# Substitutions in a minibinder against a gamma-butyrobetaine hydroxylase-like domain

The target is a bacterial gamma-butyrobetaine hydroxylase-like N-terminal domain-containing protein.

Target sequence: MASPIPVEINHRKEKGVVRVTWEDGHVGEYGCGYLRGYCPCALCQGHGAKIKFIEVPDAKLAEISAVGNYAIQFTWQDGHNTGIYTFDYLKSLCPCPECNRSKDR

Starting binder sequence: LKMYFAFRDKNGNVMFFLIDDGRHFLVIGKKPFPISKKEYLRLYNEPYFDFVIFFSEKAFEKLA

Co-folded model of the target and the binder:
């Protein structure tokens, strides 16, 4: 199937990024502010038809947790933890040039 | 469900951990030793350690 499966998620604290290595060998590196700004939860996104970036200054992770076998949950240091990032969603957010060259963003 | 993870320092030294049903364990030589969630979070917040999640027990066991 087309659903992406990660093999490793690495919170690289010095750089403030989360690196995801996917089963097909693709590597995505996500800034923490980027991830926080695209939090998919209803509290962040409301009723909008499409996901929007919402800037949250100085976003820092307090914890990363797995949700079943299909998603991860970020807990931020300000206590925000309501976003469930499915693996499909994480892949759709991949900021690498290859992923961003496909059509529109 | 079990979550397999590690903290990796800049020299390549790795400490292996798991979380099983909300309980945190340090893994030494394939044996789990309980640690508190407070100690786990203290390690997570150390700037010198990268936090790594493994999505396969087999991958974790190969590295541990």
């Amino acid at each position: 199937m087309a659903s992406p499966i990660p093999v490793e998620i690495n919170h690289r604290k010095e750089k403030g990024v989360v690196r995801v290595t996917w089963e097909d060998g693709h590597v995505g590196e996500y800034g923490c502010g980027y991830l926080r700004g695209y939090c998919p939860c209803a509290l962040c996104q409301g009723h909008g038809a499409k996901i929007k970036f919402i800037e949250v200054p100085d976003a820092k992770l307090a914890e990363i947790s797995a949700v079943g076998n299909y998603a991860i949950q970020f807990t931020w240091q300000d206590g925000h933890n309501t976003g469930i990032y499915t693996f499909d969603y994480l892949k759709s957010l991949c900021p690498c040039p290859e992923c961003n060259r496909s059509k529109d963003r | 469900l079990k979550m397999y993870f590690a903290f990796r320092d800049k020299n390549g030294n790795v400490m292996f951990f798991l979380i099983d049903d909300g309980r945190h364990f340090l893994v030494i030589g394939k044996k789990p030793f309980p640690i508190s969630k407070k100690e786990y979070l203290r390690l997570y917040n150390e700037p010198y350690f990268d936090f790594v999640i493994f999505f396969s027990e087999k991958a974790f066991e190969k590295l541990a």

All structures and effects on binding described here are computed rather than measured.

## Y44M and N45S

Q: What happens to predicted affinity when Y44M and N45S are introduced into the binder?

A: It falls. In the binder's first helix, Y44 hydrogen-bonds to target H11 and rests against H11, K13, A62 and E63, while binder N45 only grazes the target. The variant cannot be placed reliably. Losing the tyrosine's ring and hydroxyl is a plausible cause, but neither substitution is tested alone. The starting design remains the template, the best design so far.

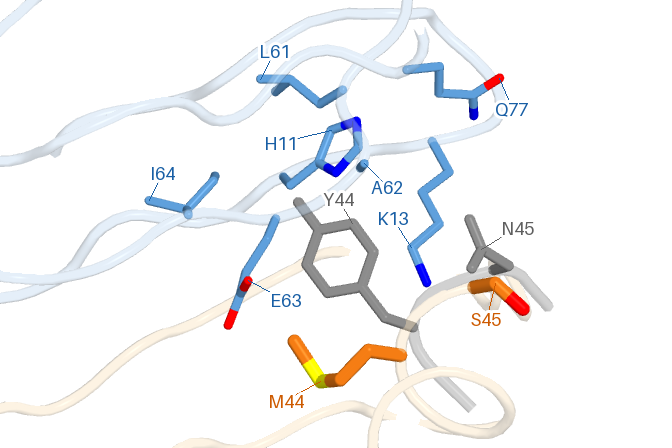
Y44M and N45S laid onto the template's pose, with old side chains gray, new ones orange and target residues, including H11, K13 and E63, blue. Only one of the repeated predictions is pictured each time, with dashes for its possible hydrogen bonds; a bond that most other predictions lack is treated as absent in the text.

## Y44W

Q: Briefly: Y44W and predicted binding?

A: Impairs it. Tryptophan is still aromatic, but it is bulkier and lacks a hydroxyl. It may fit poorly where tyrosine meets target H11, A62 and E63, though no dependable model of the complex emerges to show this. The template keeps Y44.

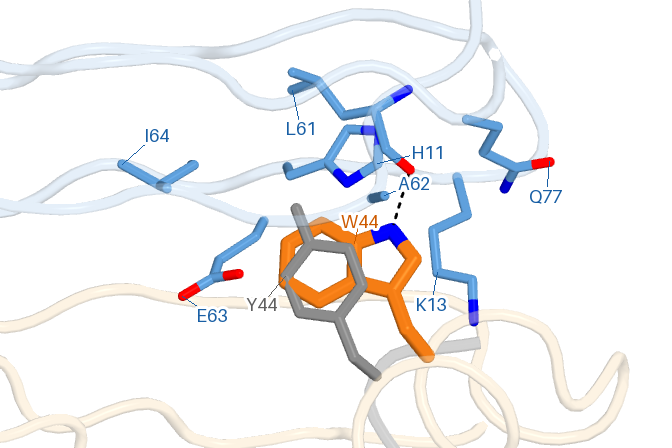
Y44W beside target H11, K13, A62 and E63.

## Y44N and F55M

Q: Is modelled complex formation favoured or disfavoured by Y44N with F55M?

A: Disfavoured. Two aromatic rings go at once: binder Y44 beside target H11, and binder F55, which lies on the fifth strand against target P6, V7, I9 and F87. Either loss could matter, and the new contacts are uncertain. Neither substitution is kept.

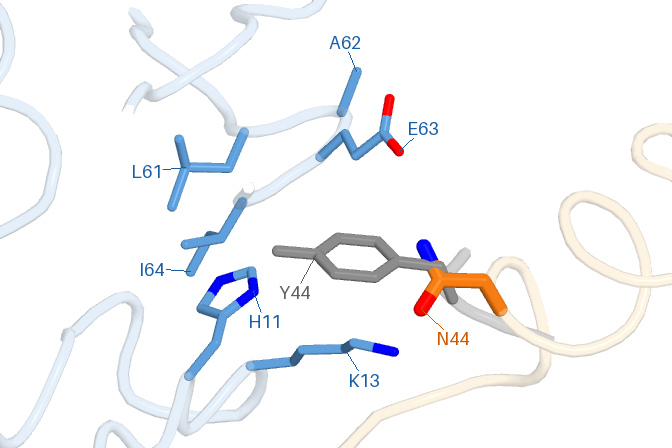
Y44N laid onto the template's pose, near target H11, K13, A62 and E63.

## E46D

Q: How would predicted binding shift if the binder took on E46D?

A: It would probably not shift. This loop residue hydrogen-bonds to target K13 through its backbone, which the shorter aspartate does too. Nearby, binder Y44 trades packing against target K13 for I64. The template retains E46.

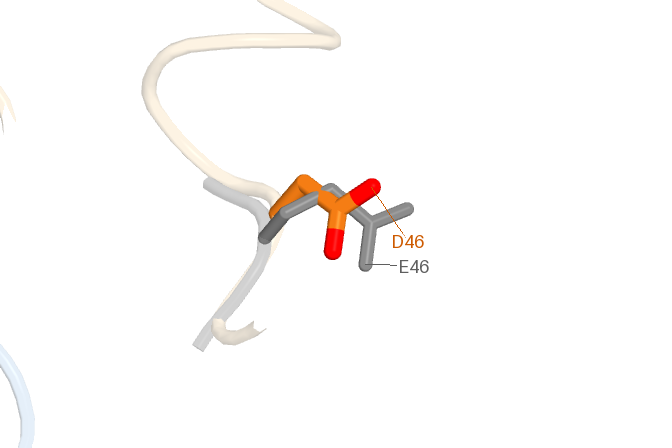
E46D, with no target residue near enough to be drawn.

## K10Y

Q: Does K10Y leave predicted binding unchanged?

A: No, it goes down. Binder K10 reaches from a loop to form a salt bridge with target E14. Uncharged tyrosine cannot supply that attraction, which may be why the variant finds no convincing position on the target. K10 stays.

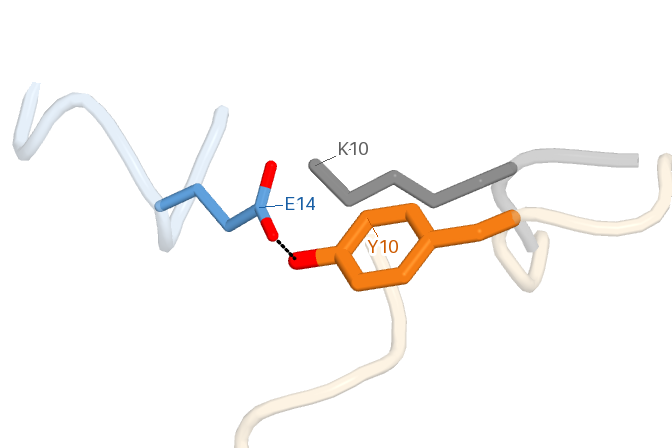
K10Y with target E14.

## M3S

Q: Is M3S positive, negative or null for predicted affinity?

A: Null, most likely. On the binder's first strand, M3 leans on target A66, which the smaller serine hardly reaches. Elsewhere, binder D50 gains a salt bridge with target R12. Either the lost packing is minor or the bridge offsets it. M3 is retained.

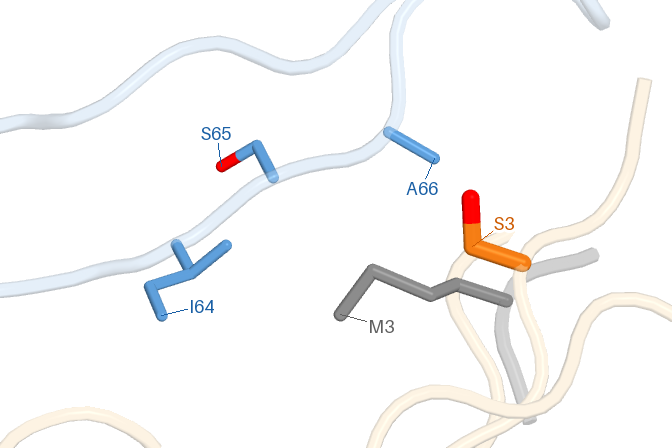
M3S near target I64, S65 and A66.

## K37T and D50Y

Q: What happens to computed affinity when K37T and D50Y are introduced?

A: It falls. Binder K37, in the first helix, only brushes target E63, whereas binder D50 sits against target R12 and hydrogen-bonds to the K13 backbone. A bulky tyrosine might disturb that polar site, but the variant's placement is unresolved and the two effects cannot be separated. The template stands.

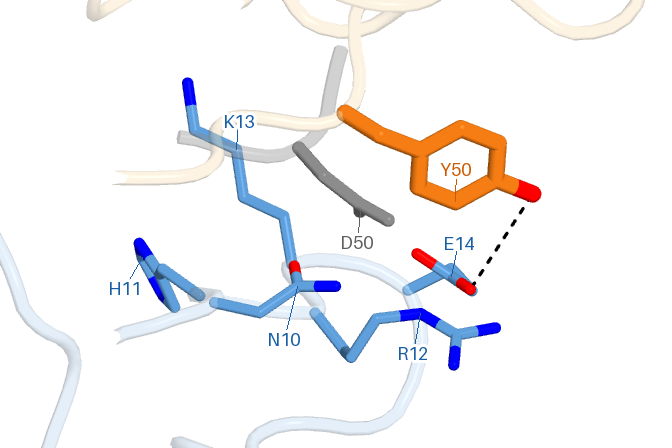
D50Y alongside target residues N10 through E14.

## Y40F and D50P

Q: Briefly: Y40F plus D50P and predicted binding?

A: The pair impairs it. Y40F takes the hydroxyl from a helix residue lying against target E63. D50P removes the carboxylate near target R12 and K13, and proline, lacking a backbone NH, generally suits strands poorly. With no trustworthy bound structure, either could be responsible. Both are dropped.

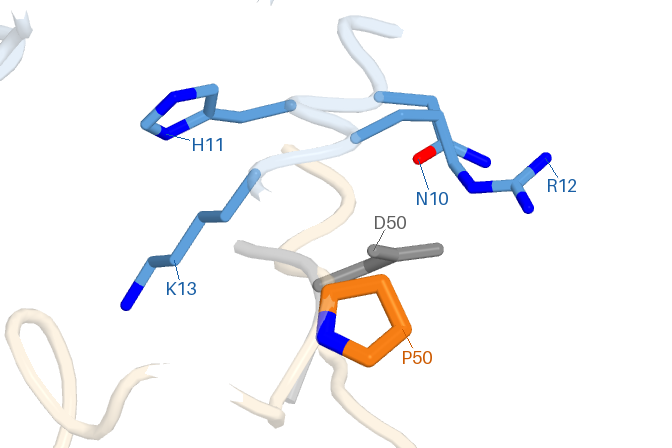
D50P alongside target N10, H11, R12 and K13.

## F51E and F54M

Q: Is modelled complex formation favoured or disfavoured by F51E with F54M?

A: Strongly favoured. Binder F51 pairs its backbone with target H11 and packs against H11 and I64. Its replacement, E51, instead forms a salt bridge with target R12 and a hydrogen bond to N10. Binder F54 only skims target V7, but M54 pairs its backbone with target I9 and nestles against I9 and I64.

The fifth strand appears to slip by one residue: binder V52 now pairs with target H11, and binder D50 with target K13. Because side chains alternate sides along a strand, this would put glutamate by the positive arginine and methionine by the nonpolar isoleucines. Binder N45 also gains a hydrogen bond to the target's A62 backbone. Neither substitution can be credited alone, and both enter the template.

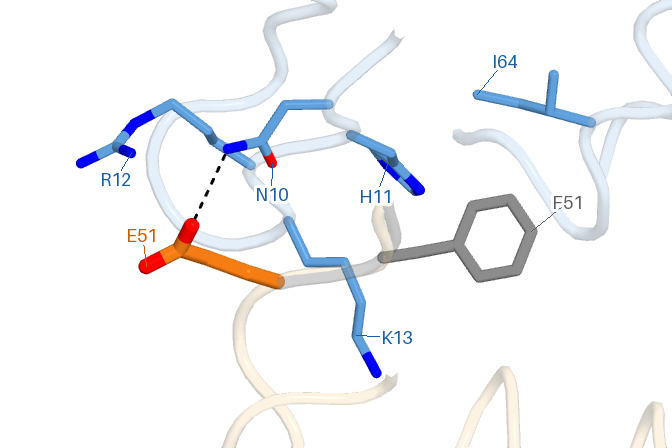
F51E among target N10, H11, R12, K13 and I64.

## K10R and V52S

Q: How would predicted binding shift if the binder took on K10R and V52S?

A: It would likely weaken. Binder R10 keeps the positive charge but loses lysine's salt bridge to target E14. Binder S52 preserves the backbone pairing with target H11, although serine favours strands less than valine does. The bond from binder E46 to target K13 also disappears. Either substitution may contribute, and neither is kept.

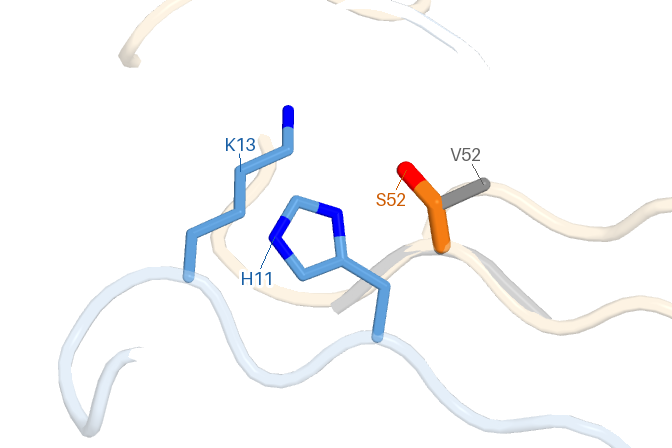
V52S next to target H11 and K13.

## F49I and E51R

Q: Do F49I and E51R leave predicted binding unchanged?

A: No, it goes down sharply. Binder F49 bonds to target K13 through its loop backbone, which isoleucine could in principle do too. E51R, however, turns the salt-bridge partner of target R12 into a like charge. Repulsion is a reasonable inference, though the substitutions come together and the model settles on no clear complex. The template is unchanged.

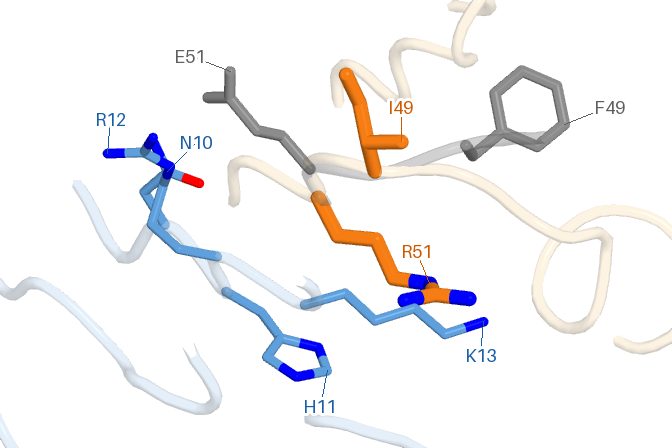
E51R and F49I with target N10, H11, R12 and K13.

## M54D

Q: Is M54D positive, negative or null for predicted affinity?

A: Strongly negative, most likely. Binder M54 covers the hydrophobic side chains of target I9 and I64. Aspartate is short, charged and costly to remove from water, so it probably cannot occupy this patch. No reliable bound arrangement is found, and M54 stays.

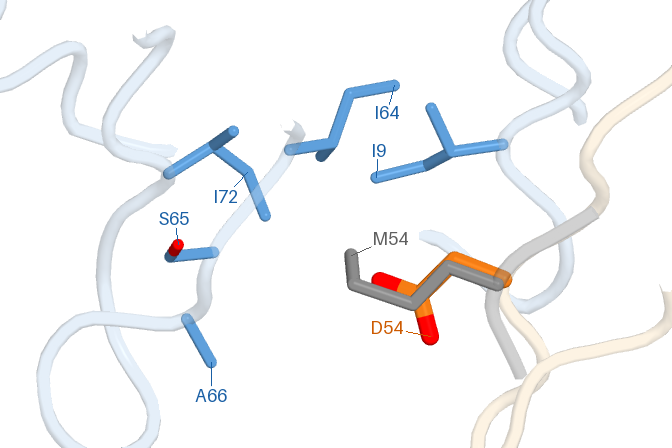
M54D with target I9, I64, S65, A66 and I72.

## F55L

Q: What happens to predicted affinity when F55L is introduced?

A: It rises greatly. In the current template, binder F55 has only a glancing contact with target V7, and leucine likewise just brushes V7 and E8, so the local contacts do not explain the gain. New packing appears elsewhere: binder L1 meets target A66, and binder M3 and M54 meet target S65. The smaller side chain may let the binder settle closer. L55 joins the template.

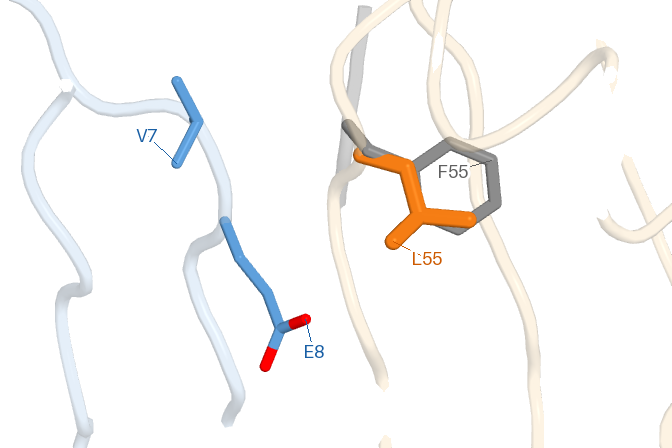
F55L near target V7 and E8.

## Y44L and E46S

Q: Briefly: Y44L plus E46S and predicted binding?

A: The pair improves it. Binder L44 keeps the backbone bond to target K13 and the packing against E63, but gives up tyrosine's contacts with H11 and A62. Binder S46 loses the bond to target K13, and binder L41 stops packing against target E63. These losses do not account for the improvement. Tyrosine at 44 is evidently dispensable here, perhaps because the strand now pairs differently. Both substitutions are carried forward.

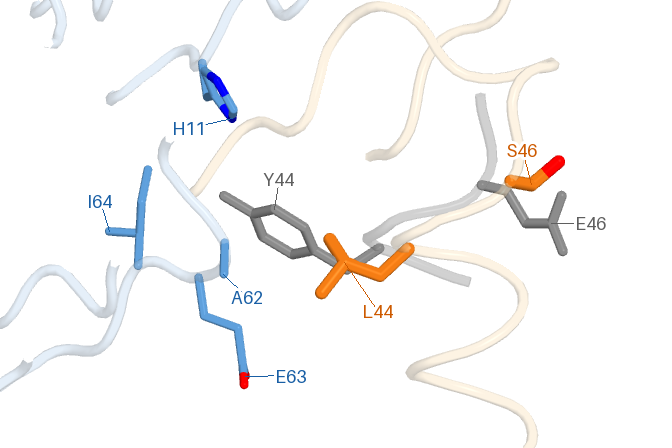
Y44L and E46S with target H11, A62, E63 and I64.

## V52I and M54F

Q: Is modelled complex formation favoured or disfavoured by V52I with M54F?

A: Neither; it is essentially unaffected. Both positions keep their backbone pairing, and binder I52 adds packing against target K13. Binder F54 still covers target I9, I64 and A66, exchanging S65 for I72, while binder F5 reaches target I64. The patch seems to accept either large nonpolar side chain. The template keeps V52 and M54.

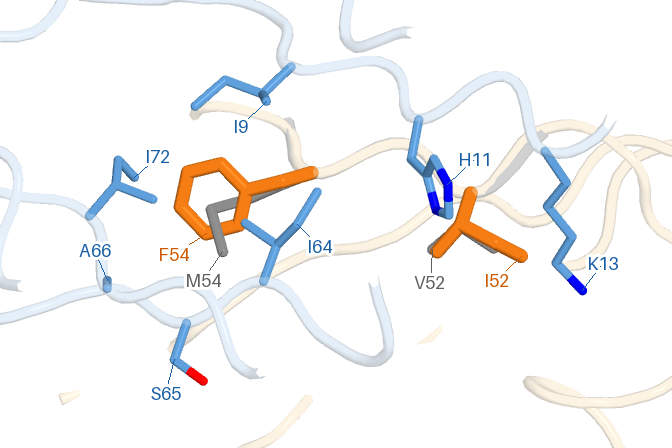
M54F and V52I with target I9, H11, K13, I64, A66 and I72.

## R8P and A59L

Q: How would predicted binding shift if the binder took on R8P and A59L?

A: It would probably not shift. On the first strand, binder R8 scarcely reaches target N10, and proline makes no lasting contact. In the second helix, binder A59 grazes target V7, and leucine grazes V7 and E8. Both sites seem peripheral, and a new salt bridge from binder D50 to target R12 brings no net gain. Neither substitution is adopted.

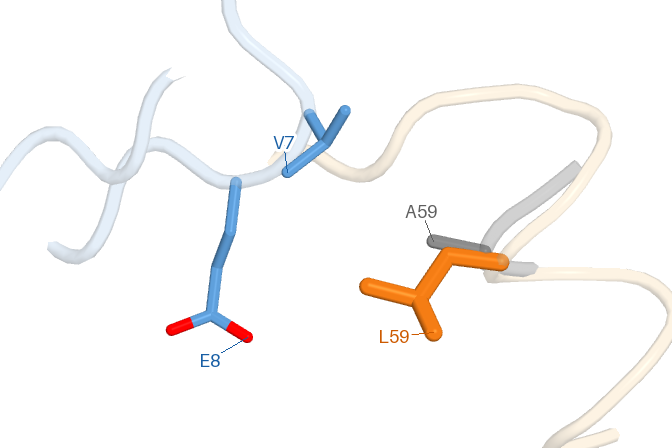
A59L near target V7 and E8.

## D50H and V52I

Q: Do D50H and V52I leave predicted binding unchanged?

A: Yes, about unchanged. Binder H50 retains the backbone pairing with target K13. It loses aspartate's hydrogen bond to the target's E14 backbone but also removes a negative charge close to that glutamate, so the effects may cancel. Binder I52 again pairs with target H11 and adds contact with K13, without evident benefit. The template stands.

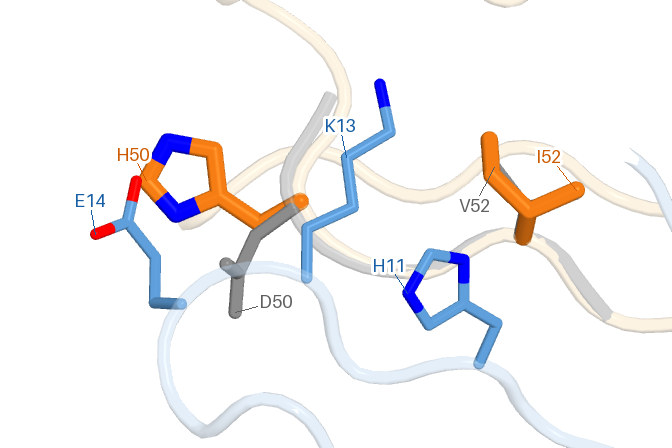
D50H and V52I with target H11, K13 and E14.

## D50E and M54Q

Q: Are D50E and M54Q together positive, negative or null for predicted affinity?

A: Strongly negative, most likely. D50E lengthens an acidic side chain already close to target E14. M54Q puts a polar amide where methionine lies against target I9, I64, S65 and A66. The result resembles that of M54D, but D50E may share the blame, and the variant's contacts cannot be assigned with confidence. Neither is kept.

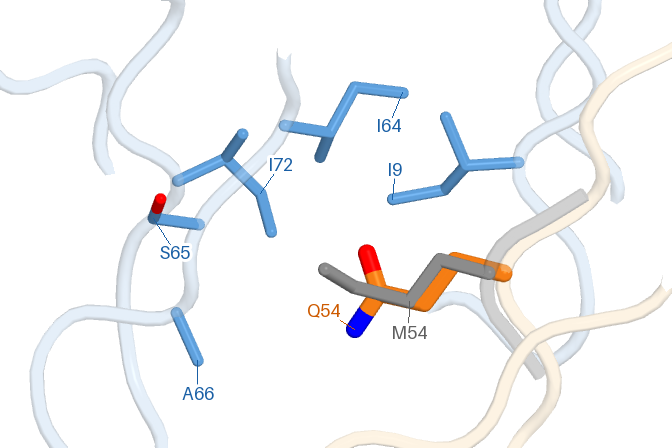
M54Q with target I9, I64, S65, A66 and I72.

## The final design and the target's preferences

The best design overall carries Y44L, E46S, F51E, F54M and F55L. It is predicted to bind far better than the start, with a confidently modelled interface.

Final sequence: LKMYFAFRDKNGNVMFFLIDDGRHFLVIGKKPFPISKKEYLRLLNSPYFDEVIMLSEKAFEKLA

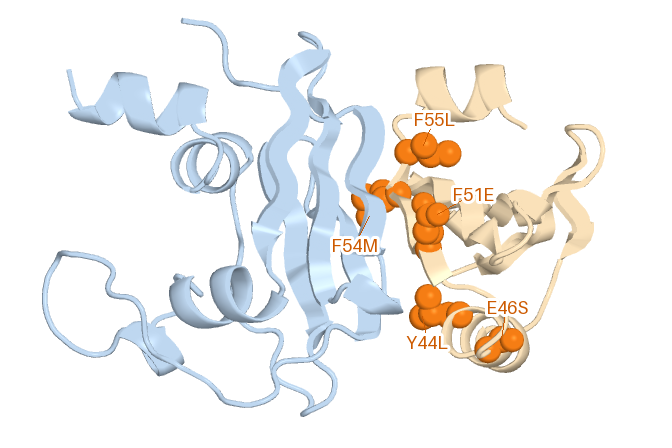
The whole final complex, with the target pale blue, the binder pale orange and side chains that differ from the start as orange spheres.

The predictions favour a binder strand that pairs along the target's strand, with the backbones of binder D50, V52, M54 and S56 bonding to target K13, H11, I9 and V7 respectively. Binder position 54 wants a large nonpolar side chain, methionine or phenylalanine, against target I9 and I64. Position 51 does best with glutamate facing target R12 and N10. In this arrangement, leucine is much preferred to phenylalanine at 55, valine or isoleucine suits 52, and aspartate or histidine serves at 50. Around the strand, binder L1 and M3 lie against target A66, and binder L44 against target E63.

The predictions argue against a charged or polar residue at binder position 54 and against replacing lysine at 10. Less certainly, since each appears only in a pair, they also disfavour arginine at 51, serine at 52, and proline or tyrosine at 50.